# Designing an antibody Fv against an HMA domain-containing protein

The target is an HMA domain-containing protein from *Leadbetterella byssophila*.

Target sequence: MKEPHPQLPELMQRIIFRTDPPSLLKLETLSIELKNVGISNFDVDFETCEISVVCPHVKSIQQVECALRKAGFKCPRLK

Starting Fv, numbered sequentially along each chain: VH: EVQLVESGGGLVQPGGSLRLSCAASGFTFNIFSMSWVRQAPGKGPEWVANIRANGTDKHYVDSVKGRFTISRDNAKNSLYLQMNSLRAEDTAVYYCARTLGNYRILDYWGQGTLVTVSS VL: DIQMTQSPSSLSASVGDRVTVTCRASEFIRNRLNWYQQKPGKAPKVLIYAANRLDSGVPSRFSGSGSGTDFTLTISSLQPEDFATYYCQQGQSYTQTFGQGTKLEIK

The two are predicted to dock like this:
């Protein structure tokens, strides 16, 4: 992962949630829950408490939010 | 329980080859990046190589480029390091480590396998 | 490559002391700094990640601070089990690098 993903392919979206503080355990669980809905990548920003997901438009924002809640994030808020 | 178990270390002459293996269990191996990290006697750790979850994106420390190849078999929950053209300075304990997220946190490490490169 | 320089290389302290270890990056790494503890004969173990977040199960006497290039690991009241070598590691670049380590000896 050499640099940020500055340009999205035409059928992709970036979803950003502001969350309660992440932990390693929550991020491990989030990796699993996102994989279960076909999403293999996310980025975390521990300073801003943001989770960023790049995924096809066919995935709903609600699927990502559900994965966050299953991983133990209590207050994910769409940015 | 997460476990990483390295094997394949040993004594080898300069110029020789060795293949290290790491058996992973207790987590979903195919969704995590993995690294090899080595530690020479009396020295700090040195990251050697990383491979992304799907096996396609690989990176190496400059000193091993062209000589070492990282690979993985997700069906076997296994990580590998093929080491060719070995040198005395490659002598170290080699650790398999899970790499978590974009902060590259090495959150689980194996017990290591010793590679000694000596005449 | 980003060079990580730790200070001091070693130190000796008594149970109950407050100790600090510093780590300096050769270029800006934001908060992408992780701390590891290594006991003799064992693999390193993550202690603190993202400069200041404790891994699960790490005692609260450990803390981390810093951002940018200068980072500090603090043990507020040293315990006998804290005898170890401590390493910082930057996760900013693909070519991850570690500091040379700080060996903490308990009197």

All structures and binding changes here are computed predictions, not measurements.

## In and around CDR-H3

Variant 1. VH Tyr103 lies against target Val44 and Phe46 and hydrogen-bonds to the latter's backbone. Would you expect VH p.Tyr103Phe to help the Fv engage the target?

Result: No, it is predicted to hinder engagement severely. No reliable pose emerges, but the missing hydroxyl suggests that the hydrogen bond matters.

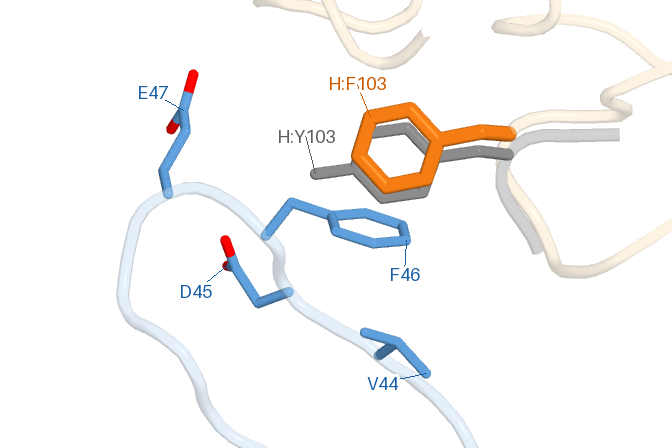
VH p.Tyr103Phe near target Val44 and Phe46, with the old side chain gray, the new one orange and target residues blue. Throughout, dashed lines are the polar contacts of just the one model drawn; the text counts only contacts that most of the models share.

Variant 2. VH Arg98 forms a salt bridge with target Glu28. Does VH p.Arg98Trp do anything to binding?

Result: Yes, it weakens predicted binding. Tryptophan touches Glu28 but cannot balance its charge, and VH Asp107 now sits near that glutamate, probably adding repulsion.

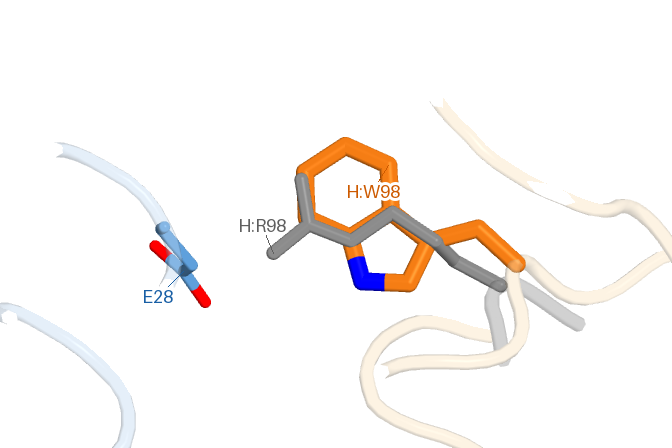
VH p.Arg98Trp beside target Glu28.

Variant 3. VH Leu100 rests on target Leu24. Can you say whether VH p.Leu100Phe raises binding?

Result: It does in the prediction, and this variant becomes the incumbent, the design to build on and beat. The ring reaches target Leu24, Leu27 and Glu28. Covering more of this helix apparently outweighs a lost contact between VH Phe32 and target Ser31.

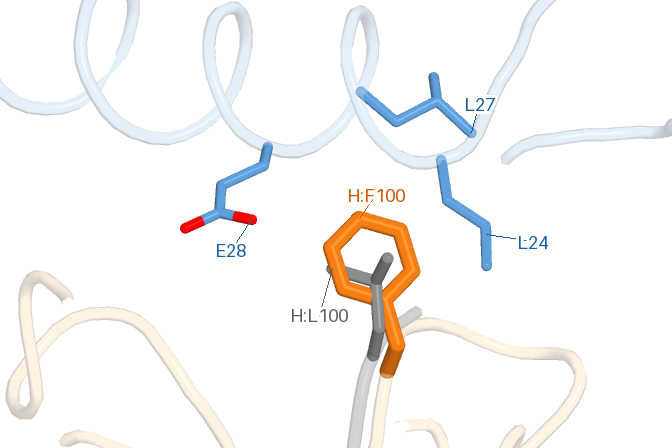
VH p.Leu100Phe with target Leu24, Leu27 and Glu28.

## The VL side and its neighbors

Variant 4. VH Phe100 contacts target Leu24, Leu27 and Glu28, while framework residue VL Tyr49 contacts target Leu24 and Phe46. Is binding better after VH p.Phe100Leu plus VL p.Tyr49Phe, or not?

Result: Not better; predicted binding is about unchanged, so the incumbent stays. VH Leu100 reaches only Leu24, VL Phe49 keeps both partners, and VL Arg53 loses a hydrogen bond to the target's Pro22 backbone. Phenylalanine seems tolerated at VL 49, although the paired change obscures its own effect.

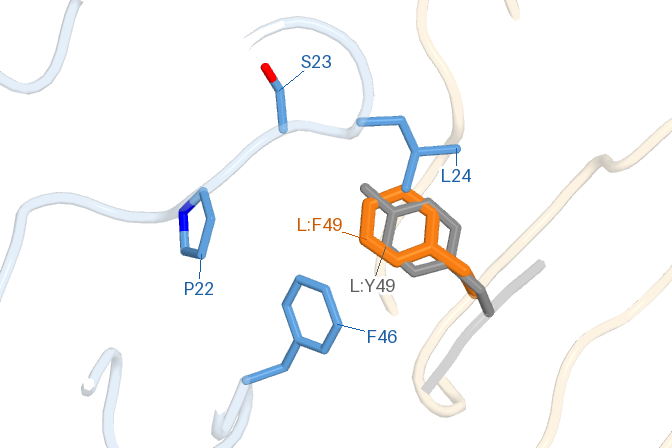
VL p.Tyr49Phe near target Pro22, Leu24 and Phe46.

Variant 5. VL Asn31 grazes target Phe46 and Glu47, and VL Tyr49 leans on target Leu24 and Phe46. Should VL p.Asn31Gly with VL p.Tyr49Thr be avoided?

Result: Yes, predicted binding drops sharply, leaving no dependable pose. Losing the aromatic ring is a plausible cause, but glycine could also loosen CDR-L1.

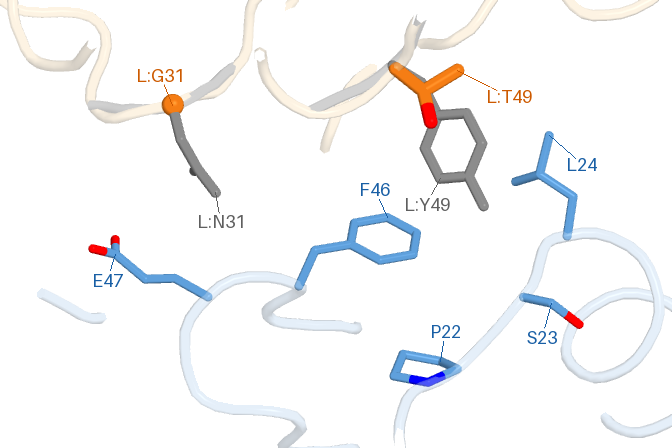
VL p.Asn31Gly and p.Tyr49Thr, overlaid on the incumbent's pose, near target Leu24, Phe46 and Glu47.

Variant 6. VL Tyr49 sits against target Leu24 and Phe46. Would you expect VL p.Tyr49Asp to help engagement?

Result: No, modelled engagement is far poorer, and the Fv cannot be placed with confidence. A short, charged side chain probably suits these hydrophobic neighbors badly.

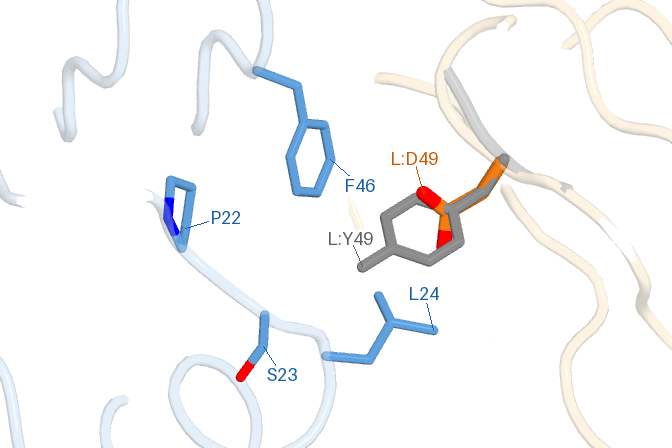
VL p.Tyr49Asp, overlaid on the incumbent's pose, near target Leu24 and Phe46.

Variant 7. In the incumbent, VL Arg30 makes a salt bridge with target Glu3. Does VL p.Arg30Asn affect binding at all?

Result: Not really; it is predicted to be roughly neutral and is not kept. Asparagine merely brushes target Glu47, so the bridge appears dispensable.

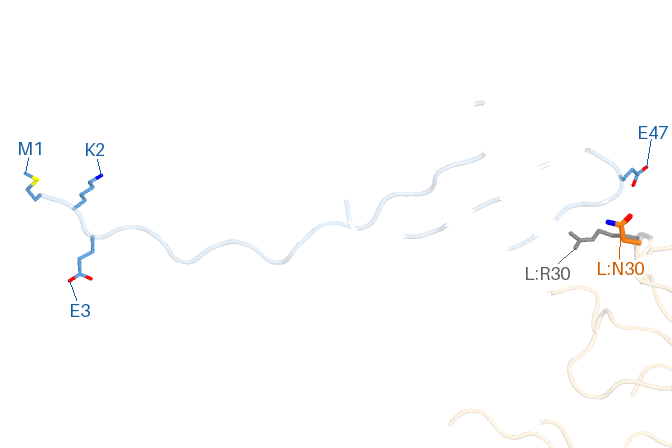
VL p.Arg30Asn with target Met1, Lys2, Glu3 and Glu47.

## Across the VH loops

Variant 8. Neither VH Ser33 nor VH Thr99 touches the target consistently. Can you say whether VH p.Ser33Trp with VH p.Thr99Leu raises binding?

Result: It does, as computed, and both changes enter the incumbent. Neither new residue makes a lasting target contact, so contacts do not explain the gain. The bulkier side chains might brace the loops, but neither can be credited alone.

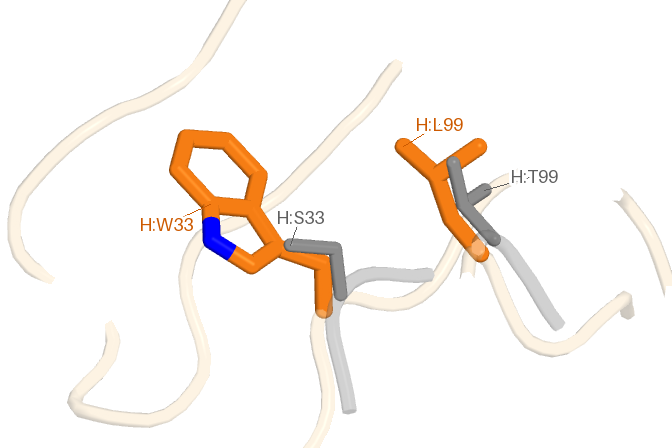
VH p.Ser33Trp and p.Thr99Leu, with no target residue close enough to draw.

Variant 9. VH Asp57, in CDR-H2, has no regular partner on the target. Is binding better after VH p.Asp57Glu, or not?

Result: Not better; the prediction is essentially flat, and the incumbent stands. Glutamate keeps the charge and also finds no partner, which probably explains the indifference.

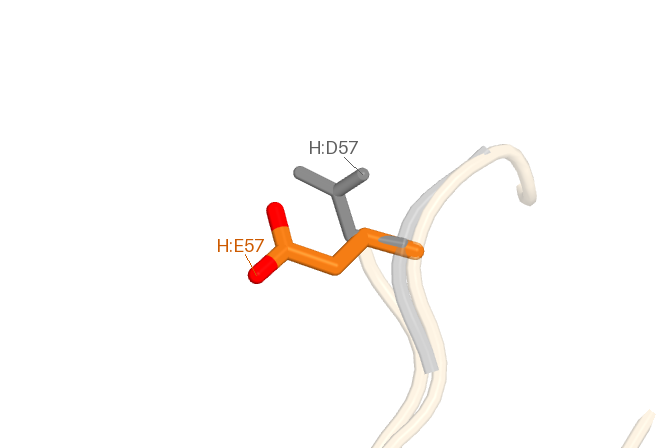
VH p.Asp57Glu, with no target residue near enough to show.

## Around target Val44 and Phe46

Variant 10. VL Ala50 and VL Arg53 both touch target Phe46, and the arginine hydrogen-bonds to the target backbone at Pro22 and Phe46. Should VL p.Ala50Thr with VL p.Arg53Asn be avoided?

Result: Yes, predicted binding falls steeply, with no trustworthy pose. Threonine may crowd Phe46, or asparagine may be too short for the backbone bonds; the pair cannot separate these explanations.

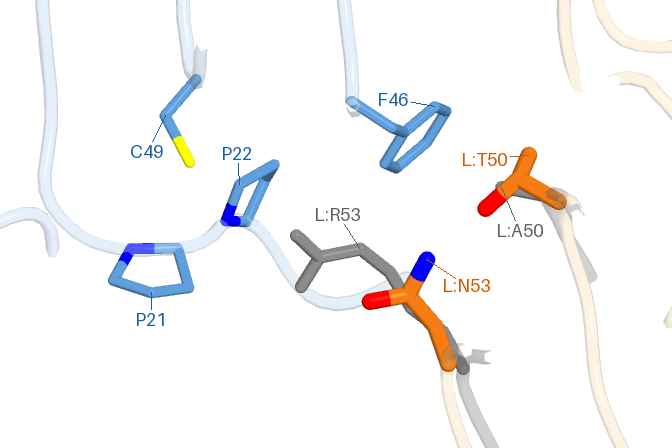
VL p.Ala50Thr and p.Arg53Asn near target Pro22 and Phe46.

Variant 11. VH Asn102 contacts target Asp43 and Val44, hydrogen-bonding to the valine's backbone. VL Arg53 bonds to target Pro22 and Phe46 as before. Would you expect VH p.Asn102Lys with VL p.Arg53Asn to help engagement?

Result: No, it is expected to hinder engagement greatly. Lysine touches only Asp43, VL Asn53 scarcely reaches Phe46, and VH Tyr103 loses its Val44 contact. The missing backbone hydrogen bonds are a likely cause, though each change's share is unknown.

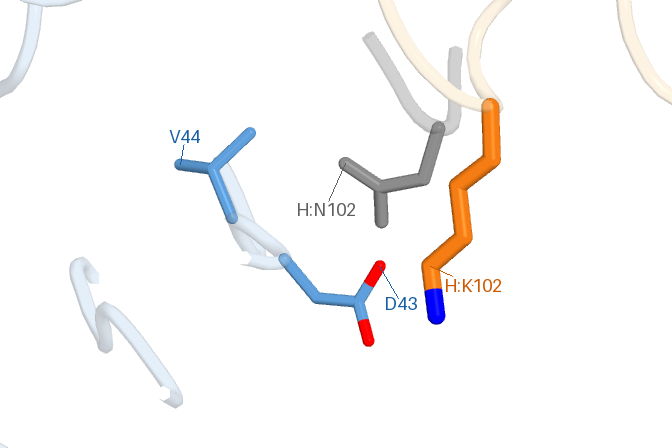
VH p.Asn102Lys beside target Asp43 and Val44.

Variant 12. VH Tyr103 still meets target Val44 and Phe46 and bonds to the Phe46 backbone. Does VH p.Tyr103Phe do anything to binding in the present incumbent?

Result: Yes, it again weakens predicted binding greatly. The ring touches target Asp45 and Phe46 without the hydrogen bond, and both it and VH Asn102 lose their packing against Val44. A new hydrogen bond from VH Asn30 to target Lys35 does not compensate. The hydroxyl probably helps position the loop.

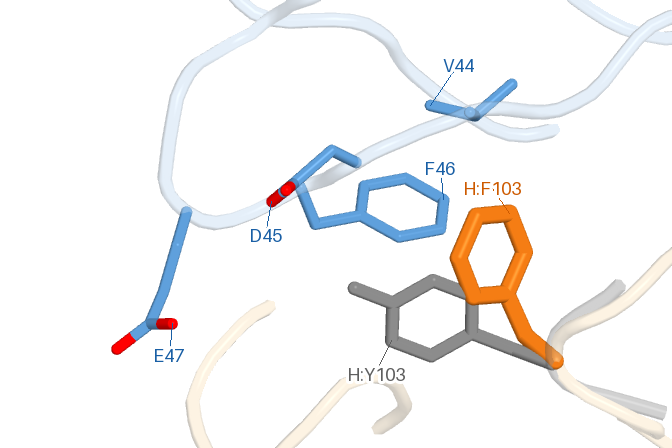
VH p.Tyr103Phe with target Val44, Asp45 and Phe46.

## Between target Leu24 and Phe46

Variant 13. VH Gly101 makes no consistent target contact. Can you say whether VH p.Gly101Thr raises binding?

Result: It does in the model, giving a new incumbent. Threonine settles against target Val44, and VH Phe100 now also reaches target Phe42. The added side chain plausibly fills a gap and restrains CDR-H3.

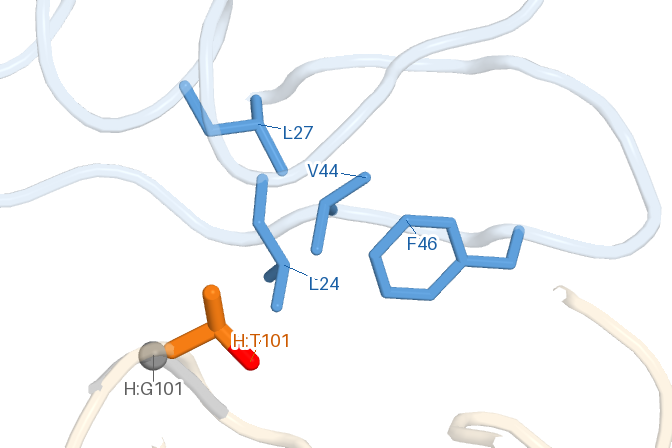
VH p.Gly101Thr among target Leu24, Leu27, Val44 and Phe46.

Variant 14. VL Tyr49 contacts target Leu24 and Phe46 and, in this incumbent, hydrogen-bonds to the Leu24 backbone. Is binding better after VL p.Tyr49Leu, or not?

Result: Not; it is predicted to be much worse. Leucine keeps both neighbors but loses the hydrogen bond. Since phenylalanine also lacks the hydroxyl and seems tolerated, the flat aromatic ring may be the greater loss.

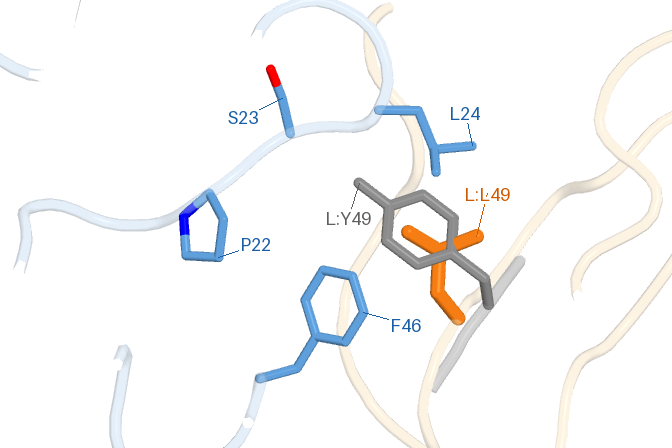
VL p.Tyr49Leu near target Leu24 and Phe46.

Variant 15. VH Thr101 and VH Tyr103 both touch target Val44, and the tyrosine also contacts and hydrogen-bonds to target Phe46. Should VH p.Thr101Ser with VH p.Tyr103Leu be avoided?

Result: Yes, computed binding drops heavily. Serine has no stable contact, leucine retains only packing against Phe46, and VH Phe100 loses target Phe42. Earlier variants make the tyrosine's removal a likely contributor, but threonine's methyl group may matter too.

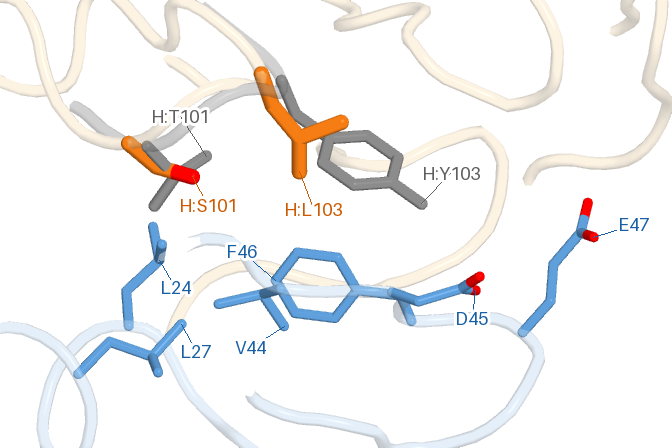
VH p.Thr101Ser and p.Tyr103Leu near target Val44 and Phe46.

Variant 16. VH Asp107 only skims target Leu24, while VL Tyr49 bonds to that residue's backbone and lies against it and target Phe46. Would you expect VH p.Asp107Leu with VL p.Tyr49Glu to help engagement?

Result: No, predicted engagement is far weaker, and no credible pose remains. As with aspartate, an acid at VL 49 probably mismatches the hydrophobic patch. The VH change cannot be judged separately.

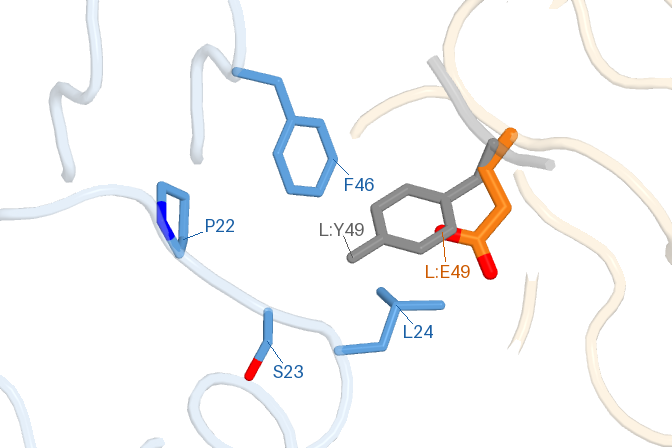
VL p.Tyr49Glu near target Leu24 and Phe46.

## The whole interface

The best design carries VH p.Ser33Trp, p.Thr99Leu, p.Leu100Phe and p.Gly101Thr, with VL unchanged. It is predicted to bind far better than the starting Fv, through a confidently modelled interface.

Final sequence: VH: EVQLVESGGGLVQPGGSLRLSCAASGFTFNIFWMSWVRQAPGKGPEWVANIRANGTDKHYVDSVKGRFTISRDNAKNSLYLQMNSLRAEDTAVYYCARLFTNYRILDYWGQGTLVTVSS VL: DIQMTQSPSSLSASVGDRVTVTCRASEFIRNRLNWYQQKPGKAPKVLIYAANRLDSGVPSRFSGSGSGTDFTLTISSLQPEDFATYYCQQGQSYTQTFGQGTKLEIK

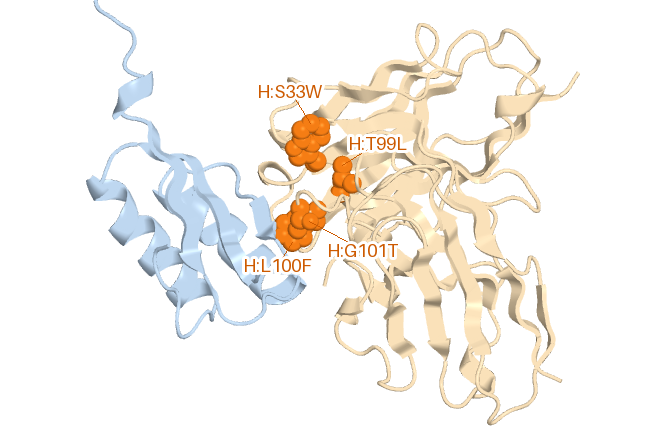
The final complex, with the target pale blue, the binder pale orange and side chains that differ from the start as orange spheres.

The predictions favor a binder that covers the hydrophobic surface around target Leu24, Val44 and Phe46 while hydrogen-bonding to its backbone. In VH, that means phenylalanine at 100 and threonine at 101 for packing, tyrosine at 103 and probably asparagine at 102 for backbone bonds, and positively charged Arg98 opposite target Glu28. VH Trp33 and Leu99 are favored as a pair, for reasons the contacts leave open.

In VL, the predictions favor an aromatic ring at 49 and, on evidence from paired changes only, small Ala50 and long, hydrogen-bonding Arg53. VL 30 and VH 57 each tolerate the one substitution tried. The predictions argue against acidic or aliphatic residues at VL 49, removing the hydroxyl of VH Tyr103, and trading the VH Arg98 salt bridge for bulk.